Mutating an antibody against a Ruminococcus HPr protein

The target is an HPr family phosphocarrier protein from Ruminococcus sp.: MVSKKVTLVNAQGFHMRPADDFVNAVKKFPCKVTMMHNGKSVNLMNKMFIIASAIKCGQEVEIICDGPEEEAALAELTGMIENGFGE

The starting binder is an antibody Fv: VH: QVQLVQSGAEVKKPGSSVKVSCKASGGIFKYSIISWVRQAPGQGLEWMGGIVPHIGEANYAQKFQGRVTITADESTSTAYMELSSLRSEDTAVYYCARIETKEVGGRFYVTEQLEIWGQGTTVTVSS VL: QSALTQPASVSASPGQSITISCTGTSSDLIYKSGVSWYQQHPGKAPKLLIFDDNKRPSGVSHRFSGSKSGNTASLTISGLQAEDEADYYCASYDDNDDDVFGTGTKVTVL

Predicted structure:
Amino acid sequence: MVSKKVTLVNAQGFHMRPADDFVNAVKKFPCKVTMMHNGKSVNLMNKMFIIASAIKCGQEVEIICDGPEEEAALAELTGMIENGFGE
Amino acid sequence: QVQLVQSGAEVKKPGSSVKVSCKASGGIFKYSIISWVRQAPGQGLEWMGGIVPHIGEANYAQKFQGRVTITADESTSTAYMELSSLRSEDTAVYYCARIETKEVGGRFYVTEQLEIWGQGTTVTVSS
Amino acid sequence: QSALTQPASVSASPGQSITISCTGTSSDLIYKSGVSWYQQHPGKAPKLLIFDDNKRPSGVSHRFSGSKSGNTASLTISGLQAEDEADYYCASYDDNDDDVFGTGTKVTVL
């Protein structure tokens, strides 16, 4: 199990396109992925739950990966957030 | 306590459109995920799409992309589902369902699966 | 597009336990995704029984329990009662991130 805390840097945060991109990336990996925000887990298998959580620029999340390819998953998923989803 | 009240039964001709309403009462509408699910006679449940009213963004099932429009009006606490180019196989009961999100300290969470359903709206498509 | 398969029907006598299976047909998403279970009586809207594989909403009887192993989720109804006679659906997500319902199981109490 590996984890990392990362801060959203794109102006609109987890809006429709970043949420969609993130869910699709999570689905590529065989490990369990958990995102924590303010001590609550966010359902990552449905972009509507991510969007409804309204996670904004400047807010911190913790990405937790547990299982096969966990290190590659953590690197890709946190990289997406740190790069602001190309925005 | 939140209730969802849907608009009444409709009879439509092939090629027309239907717009079903879903009014939330007794709660905060904008802090929700509103989903639309239909059920043809004797058949299973079929998800059509959903909306987050606070954000105003809708997501559609691939099967219905281009035929369905889901909207929300926060001022009336009402969600709408419009289905166009109706066919006989669109004859079904149409349900809305609400999952609550909560605002805590300027942030929104889906902290529990508090899920309620409307009573359903029967739409019949016949010539 | 039904990515989730359930048995068409299950029956048992009052007081017995039954288990309803829900199996993914084309992907591994069940073991990575939360599974929900719904109960639907004739002419009524569905009611959520289980979410996130094994969690019960407030007010749902402990007689309903959920489990998941690999690409199969299961709903168990213990101490079967007449009011449990209904249709039951699992739900999860398909490869397109669309919500999907299982094929449905009619439960008959003998």

The site spans helical residues M16 to K27, a loop around N38, and a stretch from N43 to K56 that exposes nonpolar M48, F49, I51 and A52. Antibody residues carry H: for heavy chain or L: for light, target residues have no prefix, and numbering is sequential along each chain. All structures and effects on binding are computed, not measured. Each candidate is built on and compared with the working design, the best so far.

The first candidate is H:N59D + L:Y93W. H:N59 hydrogen-bonds to K47 and lies against M48, while L:Y93 rests on M45 and N46. Predicted affinity increases, and both mutations enter the working design. H:D59 forms a salt bridge with K47, and L:W93 makes a backbone hydrogen bond with N46. Charge pairing is a plausible cause, though neither mutation is tested alone.

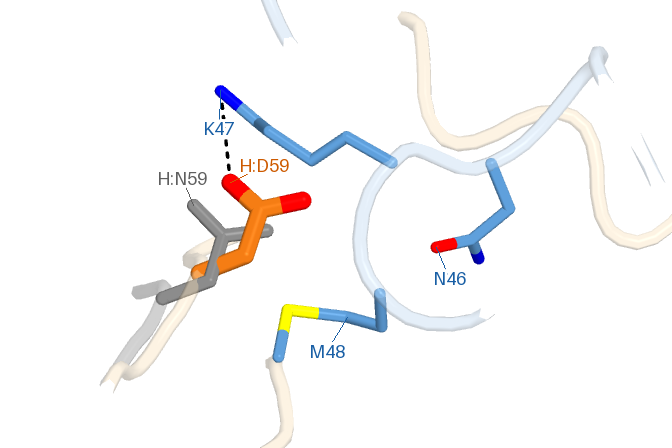
H:N59D near N46, K47 and M48, with the old side chain gray, the new one orange and target residues blue. Only one of the repeated predictions is pictured each time, with dashes for its possible hydrogen bonds; the discussion ignores those that don't recur across predictions.

In H:V52I + H:Y109F, the valine contacts M48 and A52, and the tyrosine K40. The pair is predicted to be harmful. Isoleucine also reaches I51 and phenylalanine stays on K40, but the K47 salt bridge disappears, perhaps because extra bulk nudges CDR-H2.

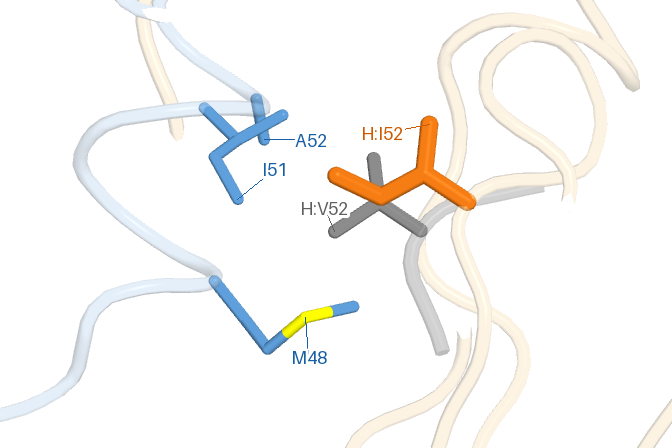
H:V52I beside M48, I51 and A52.

H:V52E + L:S33D replaces the same valine and a serine that grazes M45. Predicted affinity decreases sharply. No reliable pose emerges, but placing carboxylates against nonpolar side chains is probably costly.

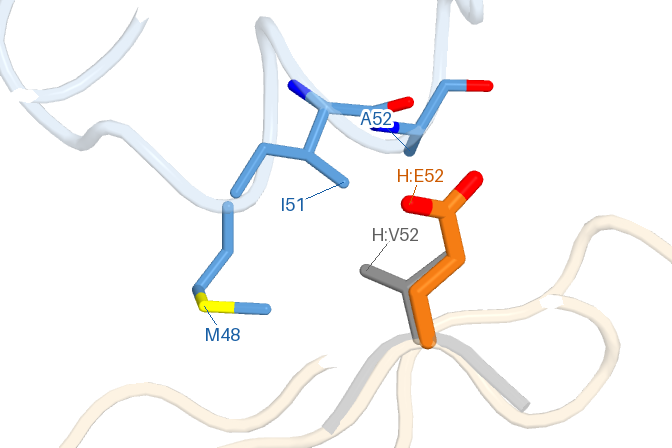
H:V52E overlaid on the working design's pose, with M48, I51 and A52.

H:V52T + H:D59S + H:Y109S alters the residues on M48 and A52, on K47, and on K40. This is predicted to be very harmful. Threonine keeps the valine's contacts, but H:S59 lets go of K47 and H:S109 has no steady partner, suggesting that both serines offer too little.

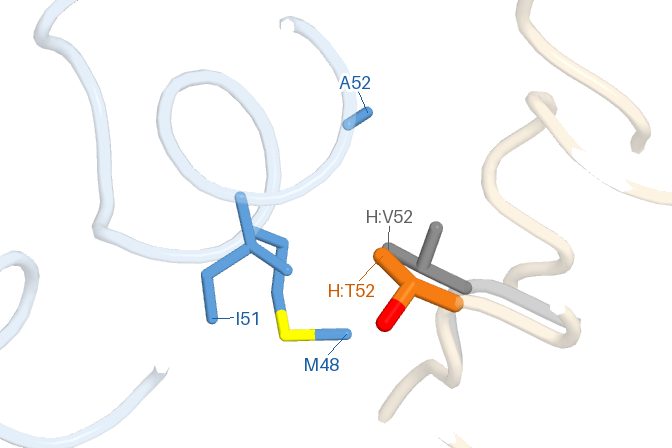
H:V52T with M48, I51 and A52.

Next comes H:E57L + H:G106Q + H:Y109S, where the original residues lie on M16, brush K56 and lie on K40, respectively. Predicted affinity decreases steeply. The complex has no dependable pose, so contacts cannot explain the result.

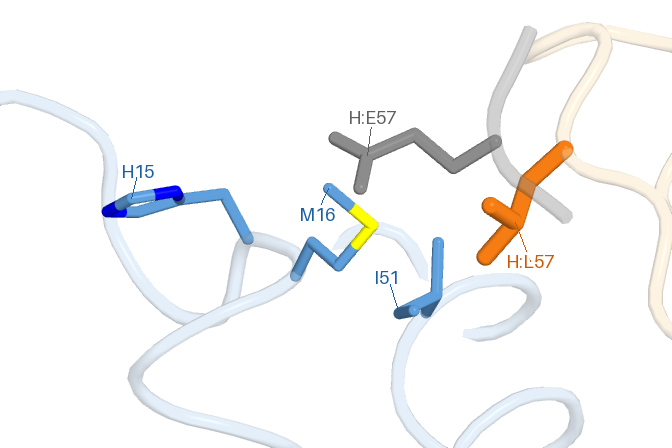
H:E57L near H15, M16 and I51.

In H:I55D + L:K32R, the isoleucine touches I51, while the lysine hydrogen-bonds to the backbone of K27 and F29 and contacts P30 and C31. The combination is predicted to be helpful and is carried forward. H:D55 stays on I51 and adds a hydrogen bond to the M16 backbone. L:R32 keeps the lysine's hydrogen bonds without its packing. The new bond may explain the gain, since a carboxylate is a good acceptor for an exposed backbone NH.

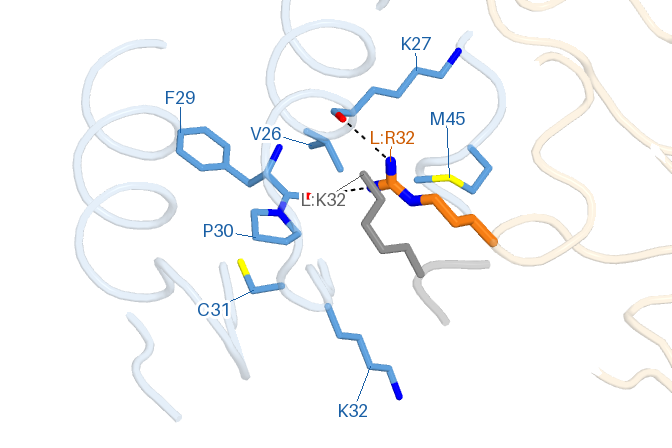
L:K32R among target residues V26, K27, F29, P30, C31, K32 and M45.

H:F108Y + H:T111S + L:W93Y changes a ring on A54, a threonine with no steady contact, and the tryptophan now on N46 and F49. Predicted affinity increases, and this becomes the working design. H:Y108 remains on A54, and H:S111 stays off the target. The restored L:Y93 packs against and hydrogen-bonds to N46, a possible source of the gain and a hint that tryptophan was not what helped earlier.

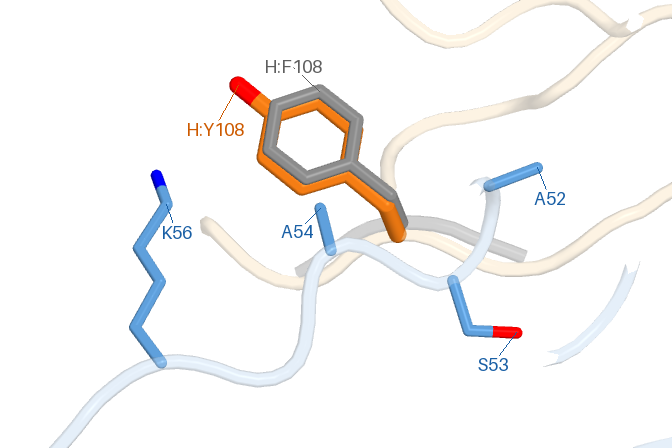
H:F108Y beside A52, S53, A54 and K56.

H:D55F + H:E112H + L:Y93L replaces the partners of M16 and I51, of N43 and F49, and of N46. A large decrease in predicted affinity follows. Phenylalanine lies on H15 and I51 without bonding to M16, histidine keeps only F49, and leucine merely skims M45. The lost polar contacts probably outweigh the added packing.

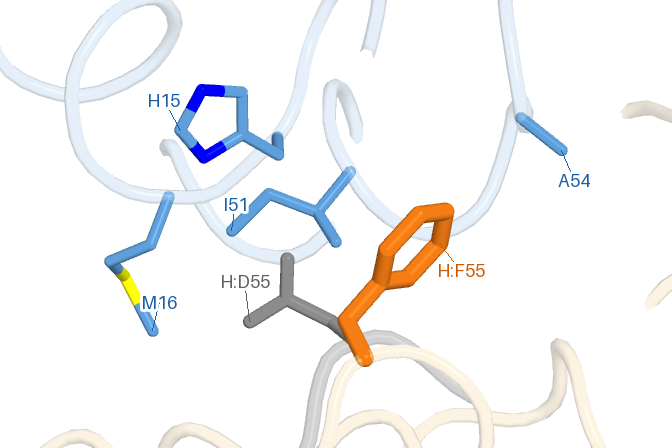
H:D55F with H15, M16, I51 and A54.

H:Y109L + L:D97G changes the ring on K40 and an aspartate that pairs with K27 but sits near the like-charged D20. It is predicted to be strongly harmful. Leucine touches N38 and K40, glycine forfeits the salt bridge, and H:V104 loses its backbone hydrogen bond to N38. The K27 attraction may be worth more than relief from D20.

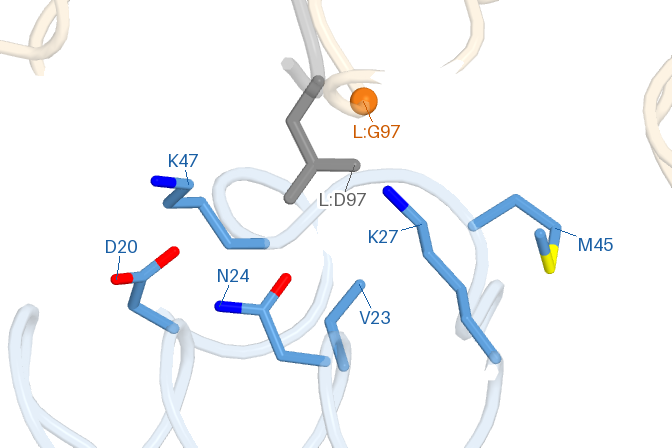
L:D97G near D20, V23, N24, K27, M45 and K47.

In H:I99E + L:Y31S, the isoleucine rests on F49 and the tyrosine has no steady contact. Predicted affinity decreases greatly. Glutamate still meets F49, likely a poor setting for a charge. L:S31 makes no lasting contact, but neighboring L:R32 loses its bond to F29.

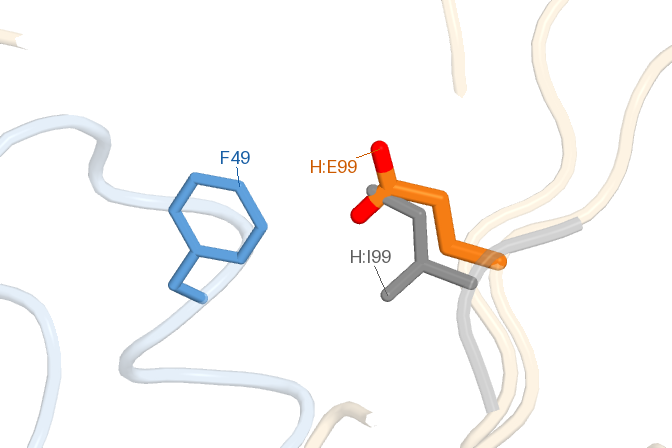
H:I99E against F49.

H:G50V + H:V110Q + L:Y31N replaces a glycine grazing M48, a valine on F49 and A52, and that same tyrosine. Here predicted affinity decreases. H:V50 packs on M48, and H:Q110 adds a hydrogen bond to the A52 backbone, yet the bonds from H:V104 to N38 and L:R32 to F29 vanish. The larger side chains may displace nearby loops.

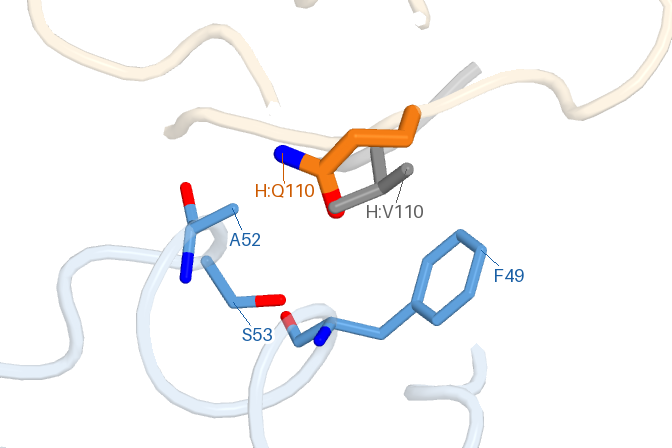
H:V110Q beside F49, A52 and S53.

H:V110L + L:Y93E changes the valine on F49 and A52 and the tyrosine bonded to N46. The pair is predicted to be very harmful. The pose shifts: glutamate pairs with K27, leucine only brushes N43, and the bonds to M16 and N38 are lost. A new salt bridge apparently cannot repay the disrupted fit.

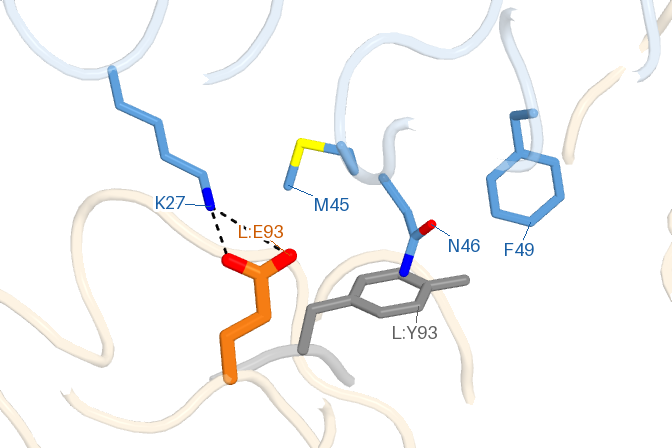
L:Y93E with K27, M45, N46 and F49.

In H:D55M + H:Y109H, the aspartate holds M16 and I51, and the tyrosine lies on K40. Predicted affinity decreases. Contacts with I51 and K40 survive, leaving the missing M16 hydrogen bond as the likeliest cause.

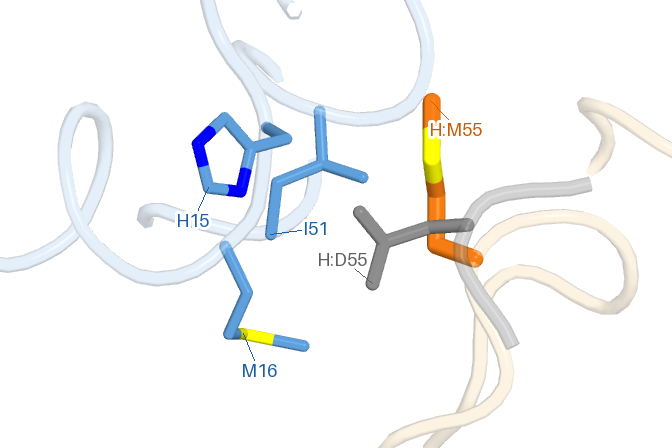
H:D55M near H15, M16 and I51.

H:Y31R + H:D55E replaces that aspartate and a tyrosine that touches A54 and hydrogen-bonds to K56. This is predicted to be harmful. Both new residues keep the packing but lose the hydrogen bonds. Arginine may be unwelcome near K56, and glutamate may be too long to engage M16.

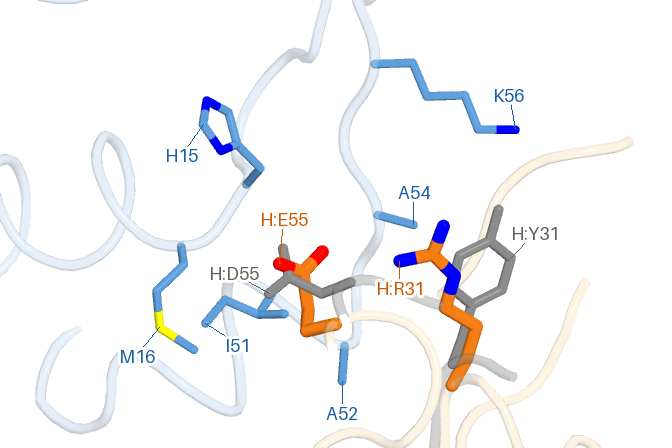
H:Y31R and H:D55E with H15, M16, I51, A52, A54 and K56.

H:D55N + H:E57L neutralizes both acids that contact M16. Predicted affinity decreases sharply. With no trustworthy pose the cause is uncertain, although the earlier candidate containing H:E57L also lacks one.

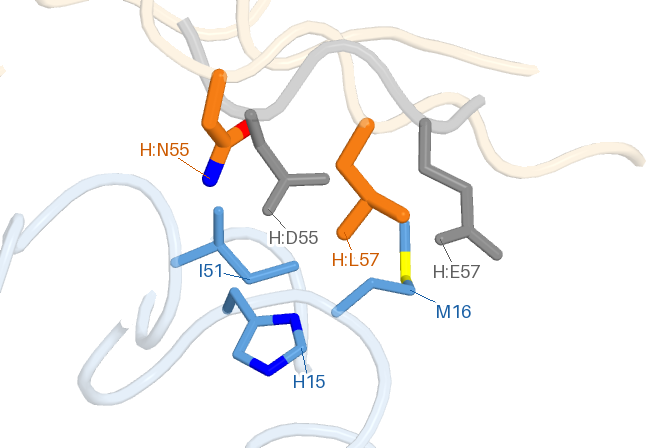
H:E57L and H:D55N overlaid on the working design's pose, near H15, M16 and I51.

H:D55Y + H:K102V + H:Y108F changes the aspartate bonded to M16, a lysine without steady contacts, and the ring on A54. The result is a decrease in predicted affinity. H:F108 stays on A54 and H:V102 remains free. H:Y55 packs on H15 and I51, which seemingly does not make up for the M16 bond.

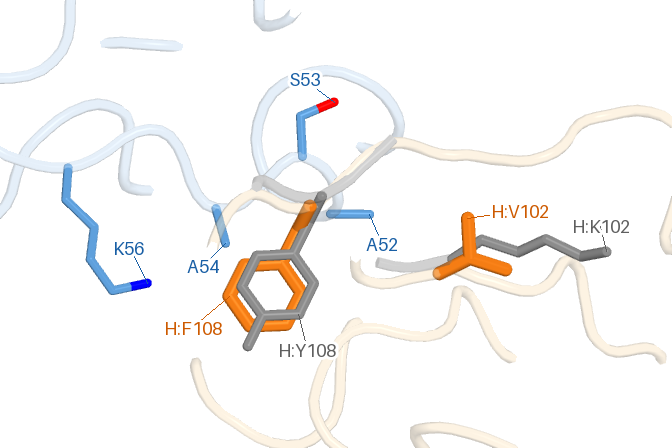
H:Y108F and H:K102V, shown with A52, S53, A54 and K56.

H:D55V + L:D95A + L:D97Y removes the aspartates that bond to M16, graze K27 and pair with K27, respectively. The set is predicted to be strongly harmful. Valine keeps only I51, and alanine has no steady partner. Tyrosine lies along V23, N24 and K27 and hydrogen-bonds to N24, but this probably cannot replace the lost salt bridge and M16 bond.

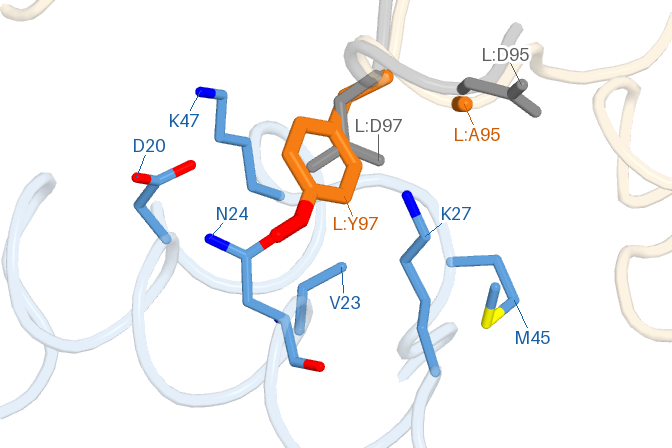
L:D97Y and L:D95A near D20, V23, N24, K27, M45 and K47.

The best design carries H:I55D + H:N59D + H:F108Y + H:T111S + L:K32R, with tyrosine back at L:93. Its modelled interface is confident, and its predicted affinity is far higher than at the start: VH: QVQLVQSGAEVKKPGSSVKVSCKASGGIFKYSIISWVRQAPGQGLEWMGGIVPHDGEADYAQKFQGRVTITADESTSTAYMELSSLRSEDTAVYYCARIETKEVGGRYYVSEQLEIWGQGTTVTVSS VL: QSALTQPASVSASPGQSITISCTGTSSDLIYRSGVSWYQQHPGKAPKLLIFDDNKRPSGVSHRFSGSKSGNTASLTISGLQAEDEADYYCASYDDNDDDVFGTGTKVTVL

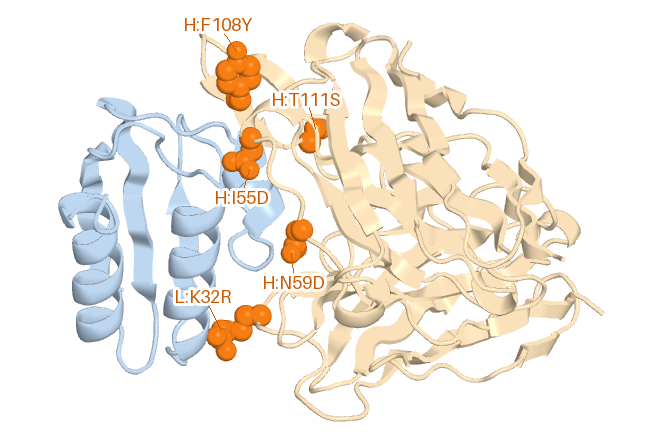
The final complex, with the target pale blue, the binder pale orange and side chains that differ from the start as orange spheres.

The predictions favor a nonpolar center ringed by well-placed polar groups, though mutations always come in groups, so individual preferences are inferred. H:I33, H:V52, H:I99 and H:V110 cover M48, F49, I51 and A52. Aliphatic side chains of these sizes suit that patch, while added charge or bulk fares poorly.

Around it, the predictions favor aspartates at H:55 for the M16 backbone, H:59 for K47 and L:97 for K27, with glutamate retained at H:57. They also favor tyrosines at L:93, H:31 and H:109, facing N46, K56 and K40, and a basic hydrogen-bond donor at L:32 for the F29 backbone. The changes to avoid are those that trade these polar contacts for extra packing or pull CDR-H3 away from N38.